The target is a NIPSNAP family protein from Microbacteriaceae: MITIHLRYQIDPEQLDTFTEYGRRWIRLVNRLGGDHHGYFLPAEGDNDEAFALFSFPSLAAYEQYRRAAETDQECIDAYELVRGTGCIVRFERRFQTPLFGDAAVMGEPA

The starting antibody Fv, numbered sequentially along each of its VH and VL chains, is: VH: EVQLVQSGAEVKKPGASVKVSCKASGYTITDYPMYWVRQAPGQGLEWIGEINVQFGIKNFNEKFKSRATLTVDTSTSTAYLELSSLRSEDTAVYYCARISRDFYWGQGTLVTVSS VL: DIQMTQSPSSLSASVGDRVTITCKASQNVKNRLAWFQQKPGKAPKGLIRSASKLLSGVPSRFSGSGSGTDFTLTISSLQPEDFATYYCQQLEGSSWTFGQGTKVEIK

Structure prediction before any mutation:
Amino acid sequence: MITIHLRYQIDPEQLDTFTEYGRRWIRLVNRLGGDHHGYFLPAEGDNDEAFALFSFPSLAAYEQYRRAAETDQECIDAYELVRGTGCIVRFERRFQTPLFGDAAVMGEPA
Amino acid sequence: EVQLVQSGAEVKKPGASVKVSCKASGYTITDYPMYWVRQAPGQGLEWIGEINVQFGIKNFNEKFKSRATLTVDTSTSTAYLELSSLRSEDTAVYYCARISRDFYWGQGTLVTVSS
Amino acid sequence: DIQMTQSPSSLSASVGDRVTITCKASQNVKNRLAWFQQKPGKAPKGLIRSASKLLSGVPSRFSGSGSGTDFTLTISSLQPEDFATYYCQQLEGSSWTFGQGTKVEIK
Repeated sequence: MITIHLRYQIDPEQLDTFTEYGRRWIRLVNRLGGDHHGYFLPAEGDNDEAFALFSFPSLAAYEQYRRAAETDQECIDAYELVRGTGCIVRFERRFQTPLFGDAAVMGEPA
Repeated sequence: EVQLVQSGAEVKKPGASVKVSCKASGYTITDYPMYWVRQAPGQGLEWIGEINVQFGIKNFNEKFKSRATLTVDTSTSTAYLELSSLRSEDTAVYYCARISRDFYWGQGTLVTVSS
Repeated sequence: DIQMTQSPSSLSASVGDRVTITCKASQNVKNRLAWFQQKPGKAPKGLIRSASKLLSGVPSRFSGSGSGTDFTLTISSLQPEDFATYYCQQLEGSSWTFGQGTKVEIK
């Protein structure tokens, strides 16, 4: 299991555009074999920082997702929302091993 | 400090290929799209294309799509433009640029195509 | 491709003049328009993004306006260092085309 951590620097004046971008990518990652944990938008503090977290079973599965997204029309459409707008100033990607709560802590076994 | 430093001038014959490099420093090259522009002597600016490693996307001016290749080598922090099947009208200064909140340009690379 | 037409192609002006350059797109580009300054032998320098947003370090005498198809770059009081060629560029289409340029010359 690998978790991808995205840290975005965004244009605060285009937060509505970024929100729609994030809404689409939650669905797109899930459709393309991932498990999206959400976008985290500015609330208190810095108004230009946002985060996203999603997981894949392996780096190989993540790379398959990356290749599929390059030609997927909905992924291309989502990129076009922000292309040339300055909405996403930059973002960085990190790969981490997740540590989630276990079933005993979160309640009854399924 | 953000800097884009391009490879030196090149002289090529028609039909050859050229590969222009653009080394980025002061930032992580994959954090931003890179795009390429050229300017023929005495002429205006012409957009060639872009590469966005983060999204795995390349976009090209249709004029160049069949002859241009854009790549990024993350280990050397270097972007590349390769232009094949060169013609005399490809003689130009070639620029790389990083476009976001701020615009950064390489110093330009003169490519001369002559018989 | 979206065609960008600048007016005028060239102009002569004196230091202190108000200079206006227009850029017209062949179809709606929203606010996805940038302006650049270029001096001979130099790389272009960004001035304005998103039609009206001044880039860092650009003097406040530069301003941009417009949306859709009609855009304007204004220099409120021309300075000696402003004699250059100015380009607009649209960033809406799949190909990001430039205008043909406007040369601002000393009178």

All structures and binding effects here come from computation, not measurement.

## Mutant 1: VH F55Q

The VH F55Q mutant's predicted affinity is lower than that of the starting design, our baseline. VH Phe55 rests against the target's Tyr21, Tyr79 and Phe91. Glutamine still touches the last two and hydrogen-bonds to Tyr21, but in this setting that apparently does not replace an aromatic ring.

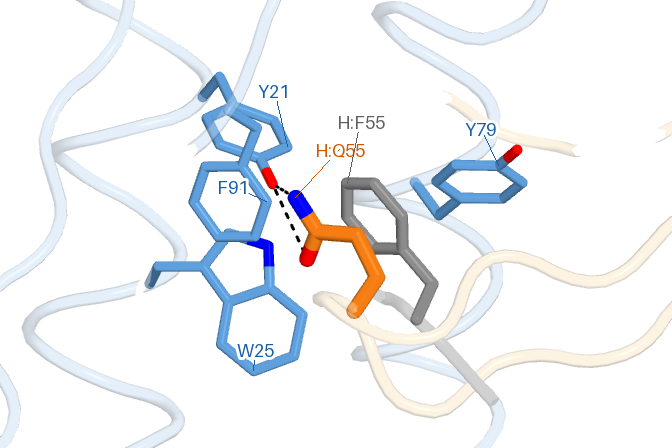
VH F55Q, with the old side chain in gray, the new one in orange, and target Tyr21, Trp25, Tyr79 and Phe91 in blue. In every panel, a dashed line is a polar contact in that particular model; the text follows the consensus of the predictions, so the two can differ.

## Mutant 2: VH V53I and VL L91I

Here VH V53I and VL L91I come together, and modelled binding is essentially unaffected. VH Ile53 loses valine's backbone hydrogen bond to target Arg66, while VL Ile91 sits against target Gly84 as leucine does. Neither edit is kept.

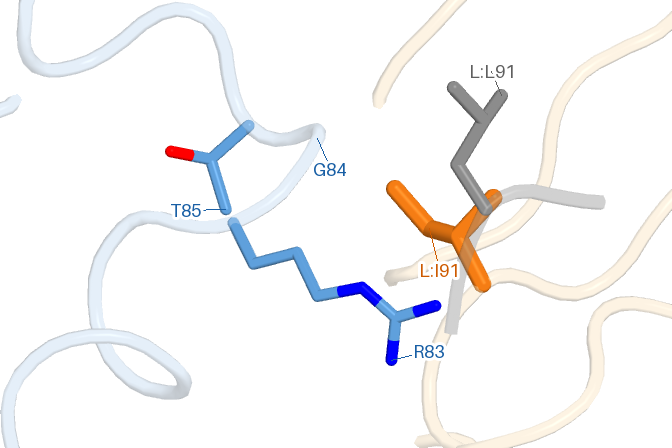
VL L91I beside target Arg83, Gly84 and Thr85.

## Mutant 3: VH D31Q and VL G93Y

One would expect the mutant with VH D31Q and VL G93Y to bind more weakly than the baseline. VH Gln31 removes a negative charge near target Glu92 and contacts both it and Phe91. However, VL Tyr93 loses glycine's backbone hydrogen bond to target Arg83. Either edit could be responsible.

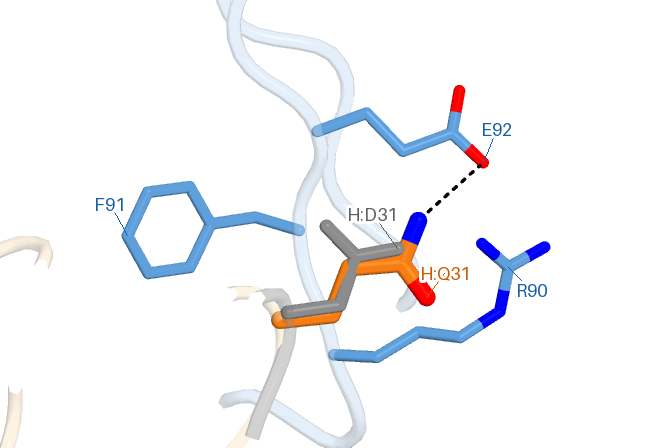
VH D31Q beside target Arg90, Phe91 and Glu92.

## Mutant 4: VH F55G

With VH F55G, computed binding comes out far weaker than for the baseline. Glycine has no side chain to offer the target's Tyr21, Tyr79 and Phe91. Lost packing is a plausible cause, though the mutant cannot be placed reliably enough to read its contacts.

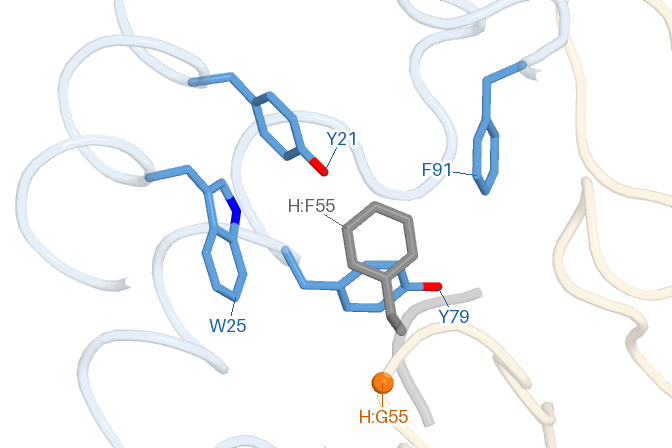
VH F55G with target Tyr21, Trp25, Tyr79 and Phe91.

## Mutant 5: VH N52G

When it comes to VH N52G, predicted binding gets better, making this the new baseline. Glycine gives up asparagine's hydrogen bond and packing with target Tyr79. In return, VH Glu50 settles against that ring, and VH Asp31 forms a backbone-to-backbone hydrogen bond with target Phe91. Some neighboring contacts disappear, but removing the side chain may let the loops seat more comfortably.

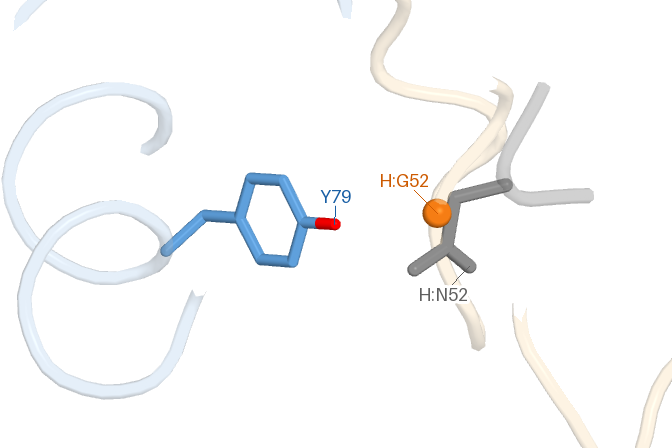
VH N52G next to target Tyr79.

## Mutant 6: VH G52F

The VH G52F edit sharply decreases the binder's predicted affinity. The new ring reaches target Tyr79 and Phe91, but the recent gains at VH Asp31 and Glu50 vanish. With glycine ahead of both asparagine and phenylalanine, this position seems to need room more than contacts.

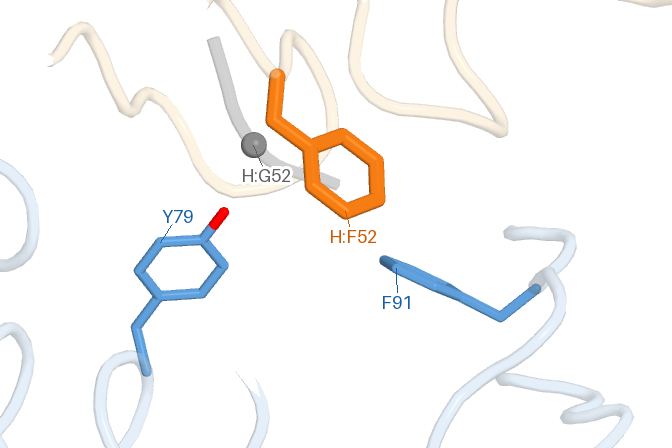
VH G52F with target Tyr79 and Phe91.

## Mutant 7: VH G56A

The VH G56A mutant's computed affinity is lower than the baseline's. Alanine leans on target Glu70, which glycine only grazes, while VH Asp31 loses its packing against target Phe91. Other contacts are gained, so the cause is unclear.

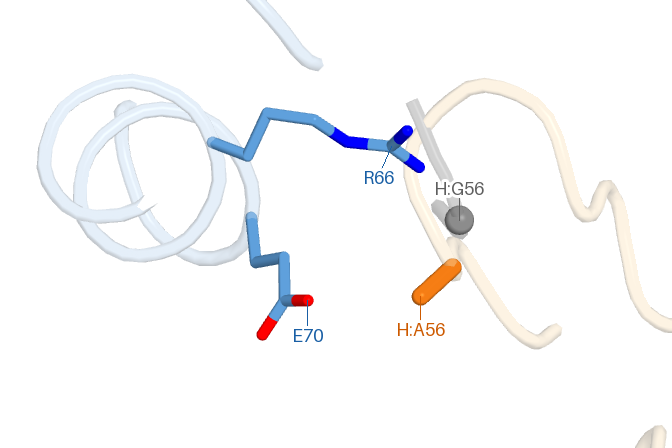
VH G56A near target Arg66 and Glu70.

## Mutant 8: VL G93S

Here the edit is VL G93S, and modelled binding is greatly diminished. The backbone of VL Gly93 hydrogen-bonds to target Arg83, but the serine mutant yields no trustworthy structure for comparison. Since the earlier mutant with tyrosine here also falls behind, this loop may need a backbone shape that glycine adopts most easily.

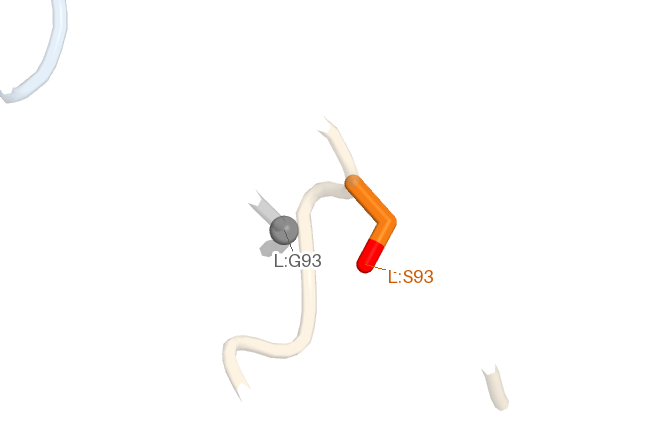
VL G93S, with no target residue close enough to draw.

## Mutant 9: VH Q54N

One would expect the VH Q54N mutant to bind far more weakly than the baseline. There, VH Gln54 hydrogen-bonds to target Tyr21 and lies against Phe91. Asparagine, one carbon shorter, bonds to target Arg66 instead, and VH Asp31 loses its backbone bond to target Phe91. Reach appears to matter.

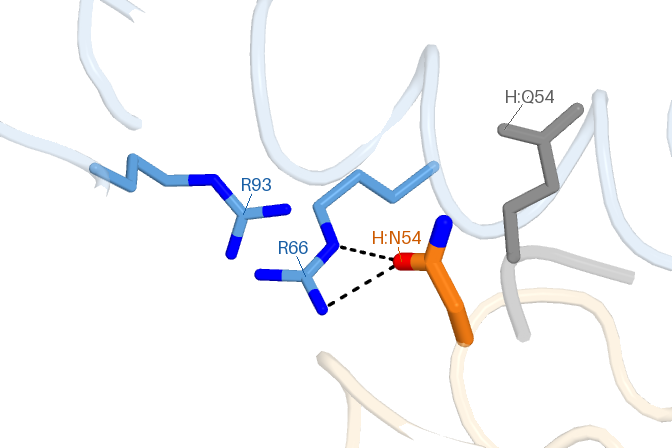
VH Q54N near target Arg66 and Arg93, with the old binder laid onto the new pose.

## Mutant 10: VH F55Y

With VH F55Y, predicted binding comes out about equal to the baseline, which stays in place. VH Phe55 now lies against target Tyr21 and Trp25, whereas tyrosine meets Trp25 and Tyr79. Swapping one aromatic neighbor for another looks like an even trade.

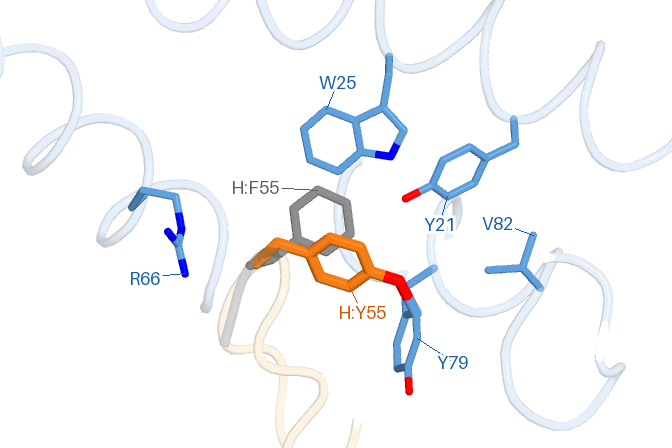
VH F55Y among target Tyr21, Trp25, Arg66, Tyr79 and Val82.

## Mutant 11: VH Q54E and VH F55Q

As for VH Q54E with VH F55Q, computed binding gets better, and both edits join the baseline. VH Glu54 keeps glutamine's length and its contacts with target Tyr21 and Phe91. It adds a hydrogen bond to the target's Tyr8, packing against Leu6 and Tyr8, and backbone hydrogen bonds to Arg66 and Arg93. A carboxylate plausibly suits this cluster of tyrosine hydroxyls and positive charges.

VH Gln55 stays against target Trp25 and trades Tyr21 for Ala69. F55Q alone is a setback in the starting design, but neither edit is tested separately on this baseline, so the credit goes to the pair.

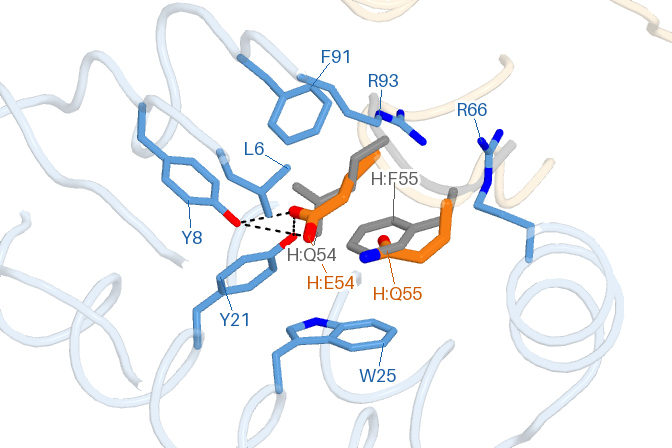
VH Q54E and F55Q among target Leu6, Tyr8, Tyr21, Trp25, Arg66, Phe91 and Arg93.

## Mutant 12: VH G56N

The VH G56N edit hardly alters predicted affinity and is not kept. Like glycine, asparagine only brushes target Arg66 and Glu70. Gains elsewhere, including a hydrogen bond from VH Gln55 to target Tyr65, bring no clear benefit. Despite the alanine result, glycine does not seem essential here.

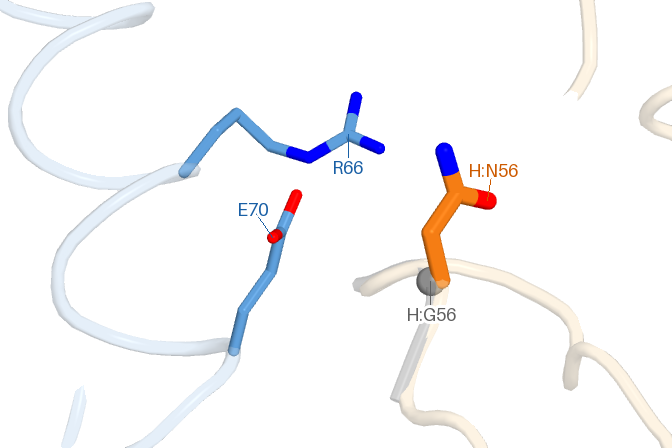
VH G56N near target Arg66 and Glu70.

## Mutant 13: VH D31E

The VH D31E mutant's modelled affinity is higher, and it becomes the baseline. Glutamate retains the backbone bond to target Phe91 and lies along Arg90, Phe91 and Glu92. Aspartate's salt bridge to target Arg90 is gone and the like charge of Glu92 remains close, so the gain may come from the longer side chain's packing.

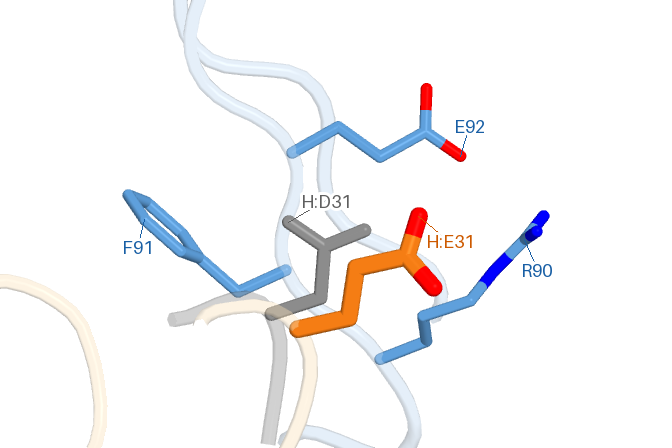
VH D31E alongside target Arg90, Phe91 and Glu92.

## Mutant 14: VH Y32M

Here VH Y32M is examined, and predicted binding is greatly diminished. Methionine keeps tyrosine's partners, target Val89 and Arg90, and adds Ile88, but the binder shifts. Hydrogen bonds from VH Glu31 to target Phe91 and from VH Glu50 to target Tyr79 break, although VH Glu54 gains salt bridges. The rigid ring may help hold the binder in position.

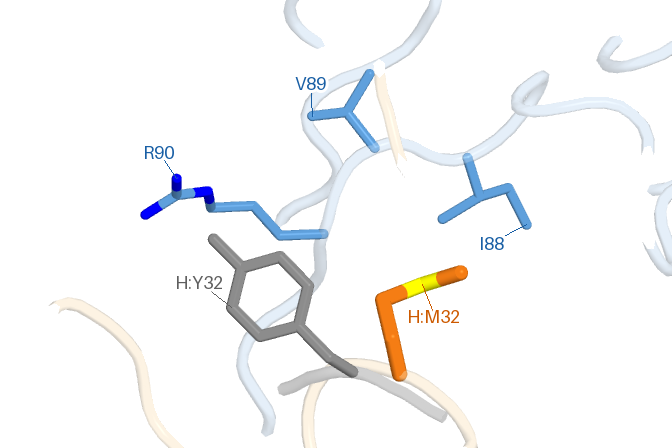
VH Y32M with target Ile88, Val89 and Arg90.

## Mutant 15: VL W96Y

One would expect the VL W96Y mutant to bind more weakly than the baseline. Tryptophan covers target Arg83 and Gly84, while tyrosine hydrogen-bonds to both but packs only against Arg83. VH Glu50 also loses its hydrogen bond to target Tyr79, and VL Lys53 its salt bridge to target Glu13. The broader ring seems to support the interface better.

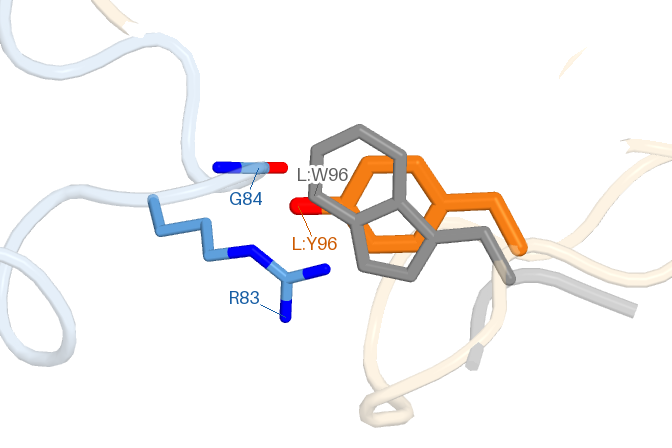
VL W96Y beside target Arg83 and Gly84.

## The final design

The best design is mutant 13, carrying VH D31E, N52G, Q54E and F55Q, and it is predicted to bind far better than the start. Its sequence is: VH: EVQLVQSGAEVKKPGASVKVSCKASGYTITEYPMYWVRQAPGQGLEWIGEIGVEQGIKNFNEKFKSRATLTVDTSTSTAYLELSSLRSEDTAVYYCARISRDFYWGQGTLVTVSS VL: DIQMTQSPSSLSASVGDRVTITCKASQNVKNRLAWFQQKPGKAPKGLIRSASKLLSGVPSRFSGSGSGTDFTLTISSLQPEDFATYYCQQLEGSSWTFGQGTKVEIK

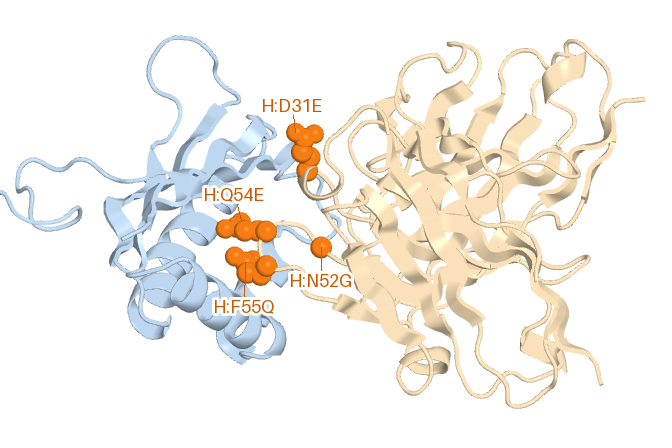
The final complex, with the target in pale blue, the binder in pale orange, and side chains that differ from the start as orange spheres.

## What this target wants

The predictions favor a binder that holds three neighboring patches. Along the target strand from Val89 to Glu92, they prefer glutamate at VH 31, with its backbone bonded to target Phe91, and an aromatic tyrosine at VH 32. VH Ser100 and Arg101 add contacts to target Val89.

Near target Tyr8, Tyr21 and Trp25, they favor a long hydrogen-bond acceptor at VH 54, best as glutamate paired with glutamine at VH 55, and glycine at VH 52. Around target Tyr79, Arg83 and Gly84, they favor keeping VL Gly93 and the broad ring of VL Trp96, with VH Glu50 supplying a salt bridge to target Arg83.

The predictions argue against bulk at VH 52, a shorter side chain at VH 54, glycine at VH 55, alanine at VH 56, methionine at VH 32 and a side chain at VL 93. They also caution against new local contacts that cost the backbone hydrogen bond to target Phe91.